Biochemist: A phenylalanine in a target loop sits among the side chains of two binder helices. The target is a DUF2846 domain-containing protein from Variovorax boronicumulans, and the binder is a 63-residue minibinder.

Target: MTALAGLVLVGCSATGPQFKPVSLGLDEGAVVYVYRNDQFKNSAMSVPVLVDENLVGKLANSGYLAIPVTQGQHLVRLDLKEYRGFAGVPLQAQRGESIYLRLDSSYVESGAVGTRSFRLTRLPEALASPEIALTKDSK

Starting binder: QRDFEGFQNSDSLPKGGEEEHMYYAYWLYRRGDKKELEKFAKKVEPYEEYPEVKELLKFFLSN

Modelled complex:
């Protein structure tokens, strides 16, 4: 029982099934995929993701979320309580659309002080596909 | 704890990067401050280097 807490990296990396695209049958909305590459420096915490101010999941290292949305305007953002900036993307979702957002974080050191920043970036499917294919469901 | 009075009291766009301006827009949106959102959108409009801020403000003013 003691090994569970030390080496499992719970909450660090996603543990769900590997990426699988969502089919929207007769629902006629869009799917927003939010994903995060495997990044050693940023693997410690899952990041809450909000769509239209509602929590839709927490995005772990090397994870993705697939979020069905209605056609129309939506805001996807990170819930970063201590972060002094904005990380989010407004969207105009079209029926049948697959939208890809990548979460990036960076860490810049200046002397003894480091600054972490976060960004959501919308990418074309051609750029997102090879990256998100390596991720796991992060619900 | 933080206020943006410099953003509100200036006739010109305050110095800062696009991320800081997006945060100010979001801060106004959370407060329901549609009047200041509209004022800020007008301040940003002449600047070509803030396309994401403009898109965000357009969203906030429509919702």
């Amino acid at each position: 029982m003691t090994a569970l807490a030390g080496l499992v990296l719970v909450g660090c990396s996603a543990t769900g099934p590997q990426f699988k695209p969502v089919s929207l049958g007769l629902d006629e909305g869009a799917v927003v995929y939010v994903y995060r590459n495997d990044q050693f420096k940023n693997s410690a915490m899952s990041v809450p993701v909000l769509v239209d101010e509602n929590l839709v999941g927490k995005l772990a290292n090397s994870g993705y979320l697939a979020i069905p949305v209605t056609q129309g305007q939506h805001l996807v953002r990170l819930d970063l309580k201590e972060y002094r900036g904005f990380a989010g993307v407004p969207l105009q979702a079209q029926r049948g659309e697959s939208i890809y957002l990548r979460l990036d974080s960076s860490y810049v050191e200046s002397g003894a002080v480091g600054t972490r920043s976060f960004r959501l970036t919308r990418l074309p499917e051609a750029l997102a596909s090879p990256e998100i294919a390596l991720t796991k469901d992060s619900k | 704890q933080r206020d943006f009075e410099g953003f509100q009291n200036s006739d010109s766009l305050p110095k800062g990067g696009e991320e800081e301006h997006m945060y100010y827009a979001y801060w106004l949106y959370r407060r329901g401050d549609k009047k200041e959102l509209e004022k800020f959108a007008k301040k940003v409009e002449p600047y070509e280097e803030y396309p994401e801020v403009k898109e965000l403000l357009k969203f906030f003013l429509s919702n």

Structural biologist: That is the target's Phe86, touched by the binder's Met22, Tyr23 and Tyr26 in helix 1 and Leu56 in helix 3. Every structure and outcome here is computed, not measured. Each design is compared with the parent, the best one so far.

Biochemist: Does the binder edit F59S weaken or strengthen the predicted grip?

Structural biologist: It weakens it greatly. Phe59, in helix 3, lies against the target's strand residues Gln73, His74, Leu75 and Pro90. Serine is probably too small and polar to cover them, and no reliable pose emerges.

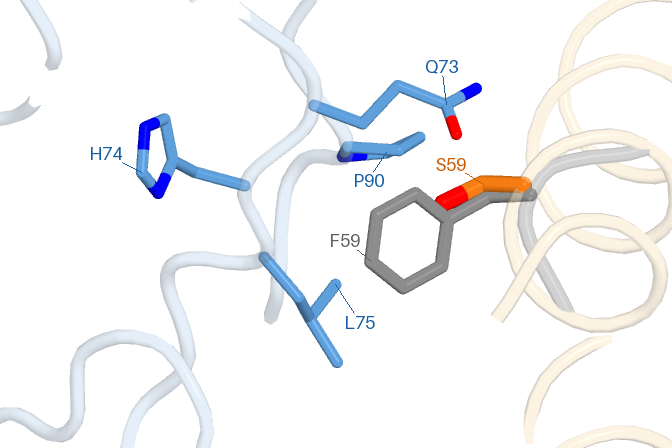
F59S laid onto the parent's pose by target Gln73, His74, Leu75 and Pro90, with the old side chain gray, the new orange and target residues blue. The close-ups each come from a single predicted structure, whose polar contacts are dashed; the description keeps to bonds found in a majority of the models.

Biochemist: Is E52M/L56F beneficial, detrimental or neutral?

Structural biologist: Detrimental, by prediction. In helix 3, Glu52 forms a salt bridge with the target's Arg119, while Leu56 rests on its Phe86 and Pro90. The binder's placement becomes uncertain; lost charge, added bulk or both could be responsible.

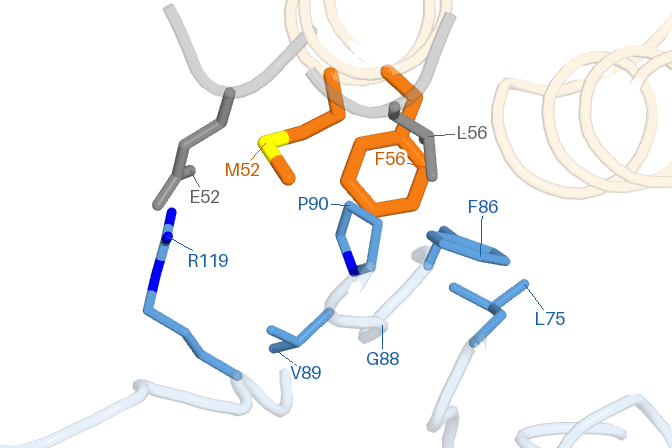
E52M/L56F near target Phe86, Pro90 and Arg119.

Biochemist: Does F60Y bring stronger binding than the parent?

Structural biologist: No, predicted binding is far weaker, with no dependable pose. Phe60 only grazes the target's Leu75, which hardly explains this. Perhaps the added hydroxyl disturbs the binder's own packing.

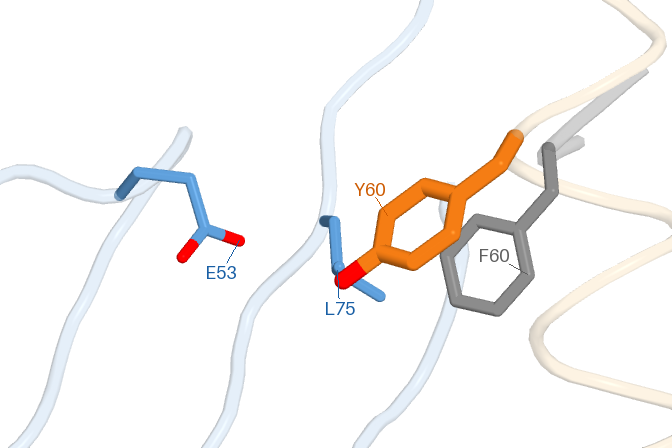
F60Y near target Glu53 and Leu75.

Biochemist: What is expected of Y26P?

Structural biologist: Decline. Tyr26 hydrogen-bonds to the target's Arg77 and leans on both it and Phe86. Proline lacks the ring's reach and hydroxyl and may distort helix 1. The model finds no convincing placement.

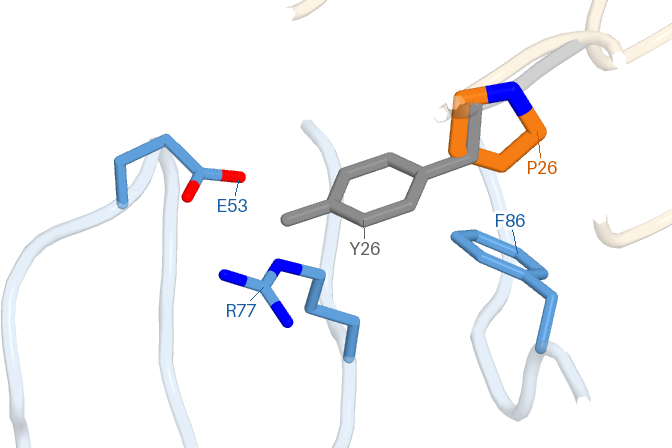
Y26P laid onto the parent's pose by target Glu53, Arg77 and Phe86.

Biochemist: Would skipping Y23E mean missing a better binder?

Structural biologist: Yes, it is predicted to bind far better. Tyr23 lies along the target's Arg84, Gly85 and Phe86. Glutamate touches only Gly85 but hydrogen-bonds to its backbone, which a glycine leaves accessible. That bond plausibly outweighs the lost packing. This becomes the parent.

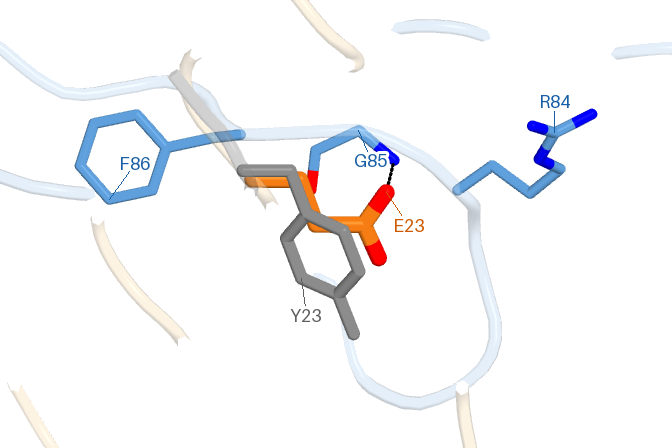
Y23E beside target Arg84, Gly85 and Phe86.

Biochemist: Suppose F59R goes in. What happens to binding?

Structural biologist: Predicted binding drops sharply, and the pose is unresolved. Arginine is large but flexible and charged. Together with the serine result, this suggests the target patch around Leu75 and Pro90 needs a hydrophobic face as well as size.

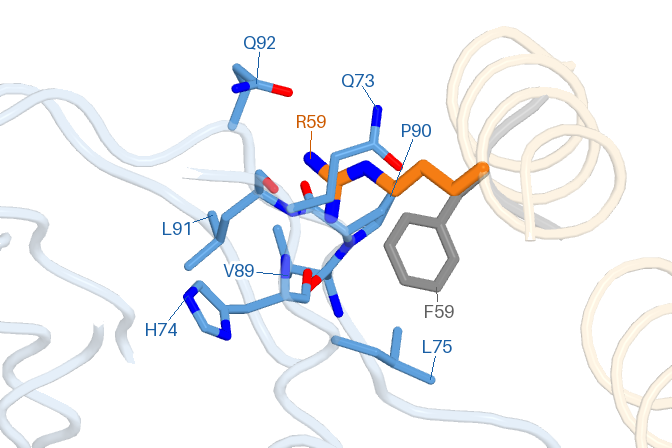
F59R laid onto the parent's pose near target Gln73, His74, Leu75 and Pro90.

Biochemist: Does E19S/E20D loosen or tighten the grip?

Structural biologist: It tightens it in the model. Glu19, in helix 1, reaches the target's Arg119 for a salt bridge in this parent; Ser19 instead hydrogen-bonds to the Phe86 backbone. Position 20 has no lasting target contact either way. A second anchor on the loop's backbone may explain the gain, but neither edit appears alone. Both carry forward.

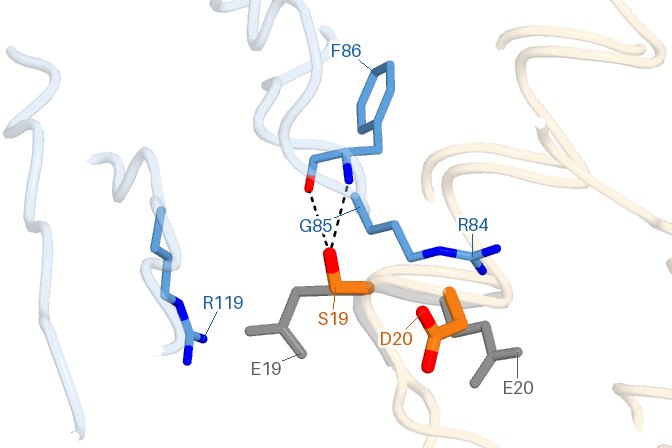
E19S/E20D near target Arg84, Gly85, Phe86 and Arg119.

Biochemist: Which label fits Y26E/N63T: beneficial, detrimental or neutral?

Structural biologist: The prediction is detrimental. Tyr26 now hydrogen-bonds to the target's Glu53 and Arg77 and packs against both and Phe86. Glu26 makes a salt bridge with Arg77 and still touches Phe86, but loses Glu53. At the binder's tail, Asn63's hydrogen bond to target Gln73 dwindles to a faint touch with threonine. The binder's Glu55 and Leu56 also leave Pro90. The new ion pair apparently cannot repay these combined losses.

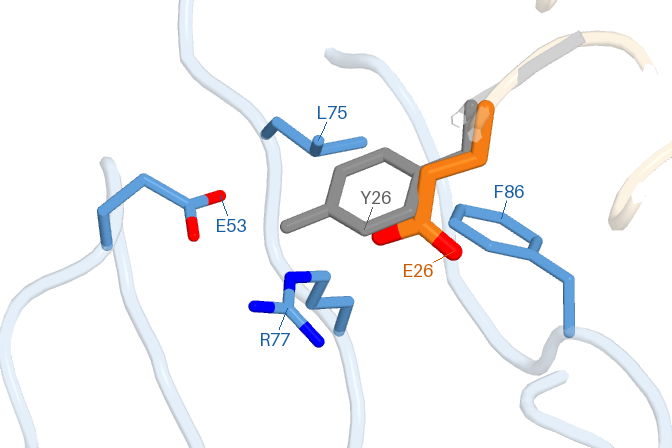
Y26E near target Glu53, Leu75, Arg77 and Phe86.

Biochemist: Does E52D/E55A bind more strongly than the parent?

Structural biologist: No, computed binding is about level, so the parent stays. The shorter Asp52 still pairs with the target's Arg119. Ala55 gives up most of Glu55's contact with Pro90, and the binder's Arg30 loses its salt bridge to target Glu53. Neither contact seems essential here.

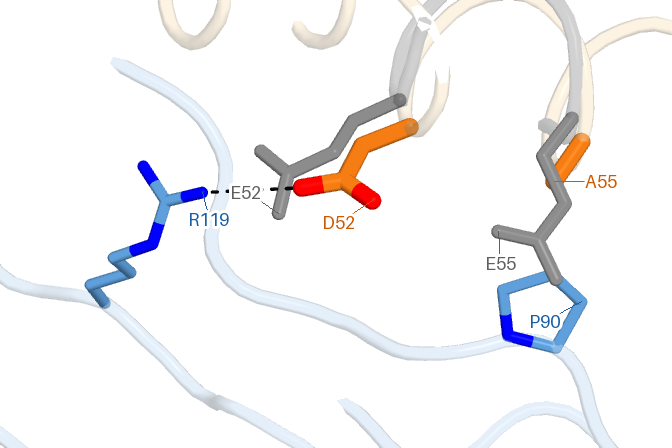
E52D/E55A beside target Pro90 and Arg119.

Biochemist: What is the binding consequence of E48P/E52D, briefly?

Structural biologist: Essentially none is predicted. Position 48, in a binder loop, has no regular target contact as either residue. Asp52 again holds the target's Arg119, suggesting that charge matters more there than length.

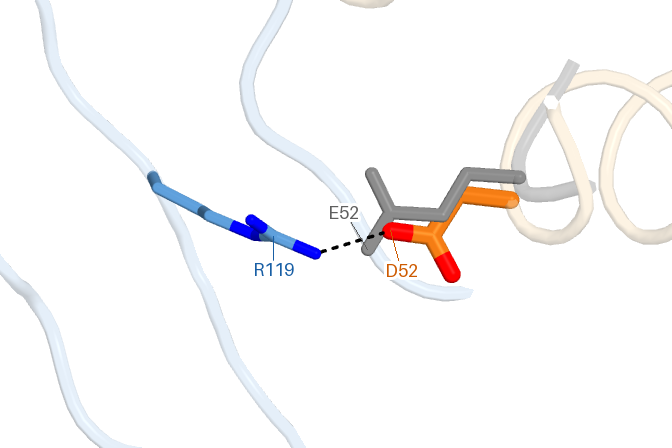
E52D beside target Arg119.

Biochemist: Would dropping E23L/R30K cost us a better binder?

Structural biologist: No, predicted binding falls steeply, and the binder sits differently. Leucine cannot make Glu23's hydrogen bond to the target's Gly85 and lands on Glu53, Arg77 and Phe86 instead. Arg30, further along helix 1, pairs with target Glu53 despite the like charge of nearby Arg77; Lys30 merely brushes Gln73. Either edit could drive the shift.

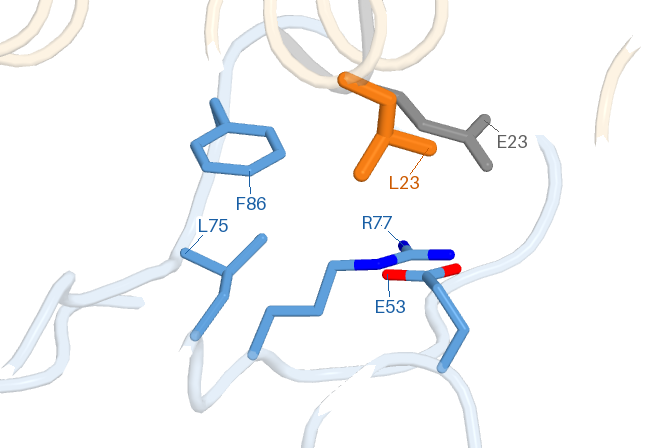
E23L near target Glu53, Leu75, Arg77 and Phe86, with the parent laid onto the new pose.

Biochemist: And if E52Y/L56F is introduced?

Structural biologist: Expected binding decreases greatly, with no trustworthy pose. As with E52M/L56F, the acid facing target Arg119 disappears while a rigid ring replaces the leucine against Phe86 and Pro90. The two effects remain inseparable.

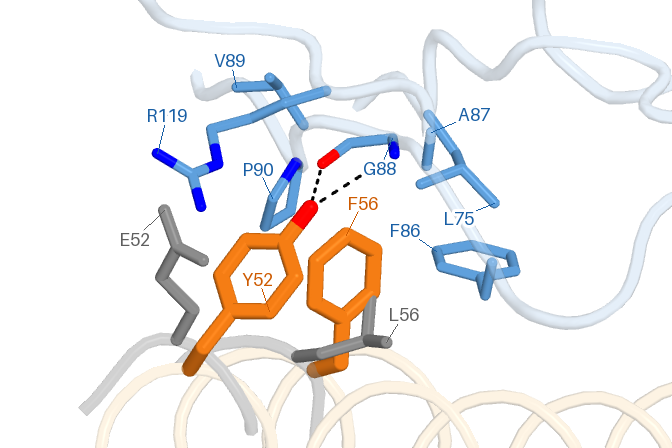
E52Y/L56F near target Phe86, Pro90 and Arg119.

Biochemist: Does L56M weaken or strengthen the hold?

Structural biologist: It weakens the predicted hold. Methionine keeps the target's Phe86 and Pro90 and adds Leu75 and Val89, while the binder's Glu18 gains a salt bridge to Arg119. These extra contacts do not explain a decline. Leucine's compact, branched shape may simply fit better.

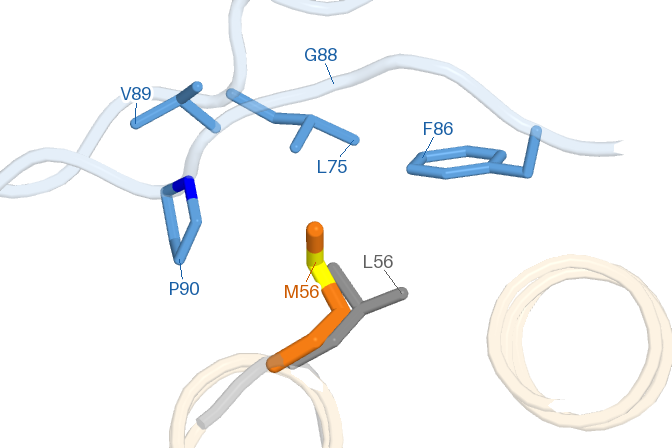
L56M among target Leu75, Phe86, Val89 and Pro90.

Biochemist: How would you label E23R?

Structural biologist: Strongly detrimental, as modelled. Arg23 still touches the target's Gly85 and forms a salt bridge with Glu82, but the backbone hydrogen bond is gone. Tyrosine, leucine and arginine all lack that bond here, which supports its importance. Glutamate's charge may also suit the target's neighboring Arg84.

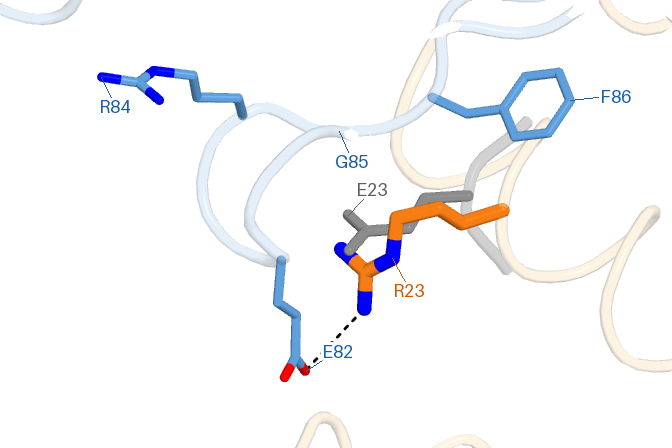
E23R near target Glu82, Arg84, Gly85 and Phe86.

Biochemist: Does S62N improve on the parent?

Structural biologist: No, predicted binding roughly matches it. At the end of helix 3, neither small polar residue keeps in touch with the target.

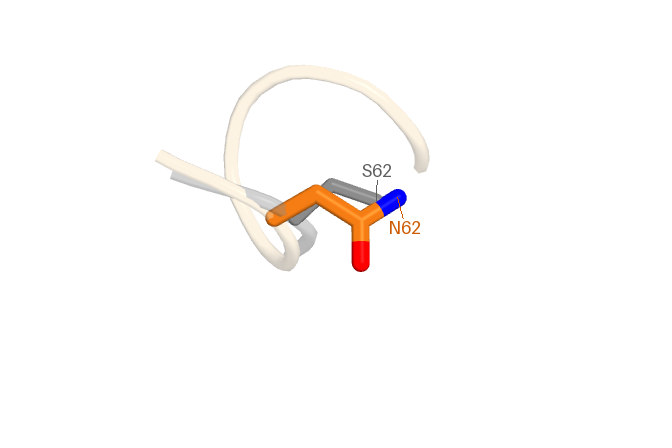
S62N, with no target residue close enough to draw.

Biochemist: A verdict on the effect of D3N/M22Q?

Structural biologist: Negligible, by prediction. Position 3, in the binder's opening loop, makes no sustained target contact, and Gln22 rests on the target's Phe86 as Met22 does, presumably through its similarly long side chain. The binder's Arg30 loses both its pairing with Glu53 and its unfavorable closeness to Arg77. The parent is unchanged.

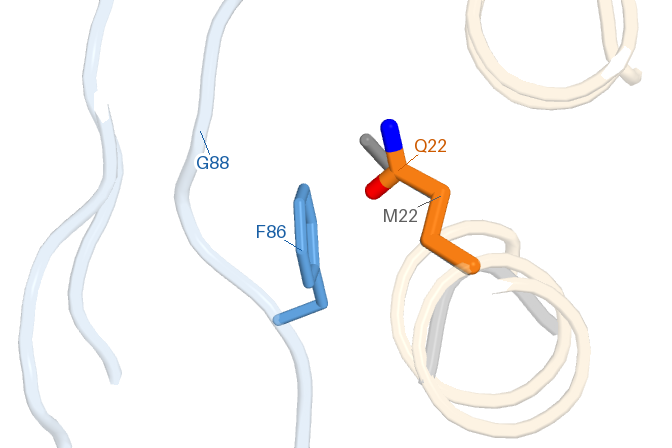
M22Q beside target Phe86 and Gly88.

Biochemist: Would leaving out F7Y mean missing a better binder?

Structural biologist: Yes, it is predicted to bind better, and it carries forward. Neither ring at this loop position contacts the target consistently, so the effect is presumably indirect. The binder's Glu18 gains a salt bridge to target Arg119, but that also appears with L56M, so it is no sure explanation.

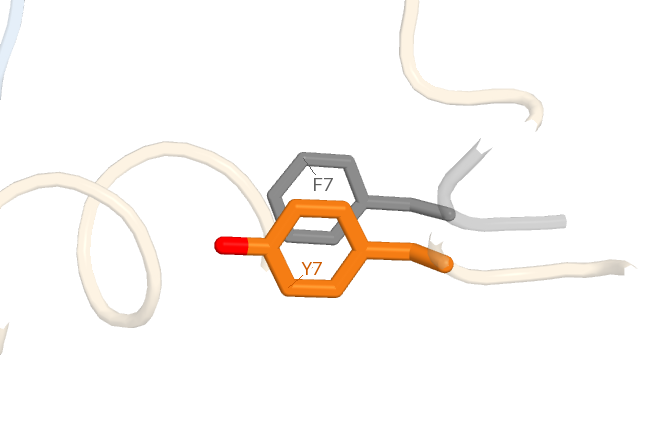
F7Y, with no target residue close enough to draw.

Biochemist: Which design is best overall?

Structural biologist: The one carrying F7Y/E19S/E20D/Y23E. Its predicted binding is far better than the starting binder's, and its interface is modelled with confidence.

Final binder: QRDFEGYQNSDSLPKGGESDHMEYAYWLYRRGDKKELEKFAKKVEPYEEYPEVKELLKFFLSN

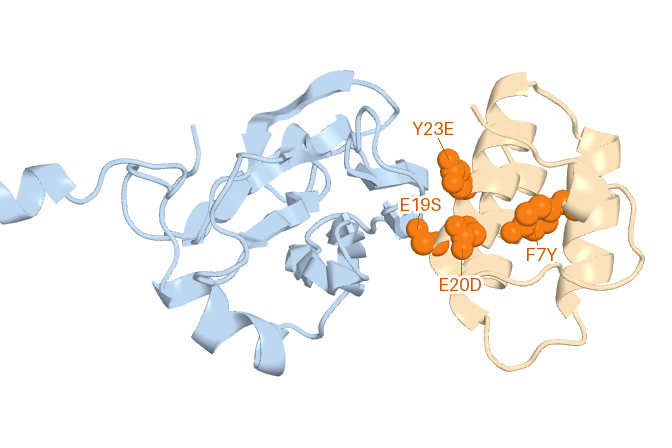
The final complex, with the target pale blue, the binder pale orange and side chains that differ from the start as orange spheres.

Biochemist: So what does this target want from a binder?

Structural biologist: The predictions favor hydrogen bonds to the backbone of its Gly85 and Phe86, supplied by the binder's Glu23 and Ser19, with the evidence clearest for Glu23. They favor close-fitting packing around these: Tyr26 across the target's Glu53, Arg77 and Phe86, Leu56 against Phe86 and Pro90, and Phe59 over the strands at Leu75 and Pro90. The target's Arg119 is met by Glu18 and by either acid at binder position 52. Phenylalanine is preferred at 60 and tyrosine at 7, for reasons the contacts leave open, while positions 3, 22, 48, 55 and 62 tolerate the replacements seen.

The predictions argue against small polar or positively charged residues at 59, proline at 26, arginine or tyrosine at 23, methionine at 56, and losing the acid at 52 while enlarging 56. A new salt bridge or a wider spread of contacts is not enough by itself to improve predicted binding.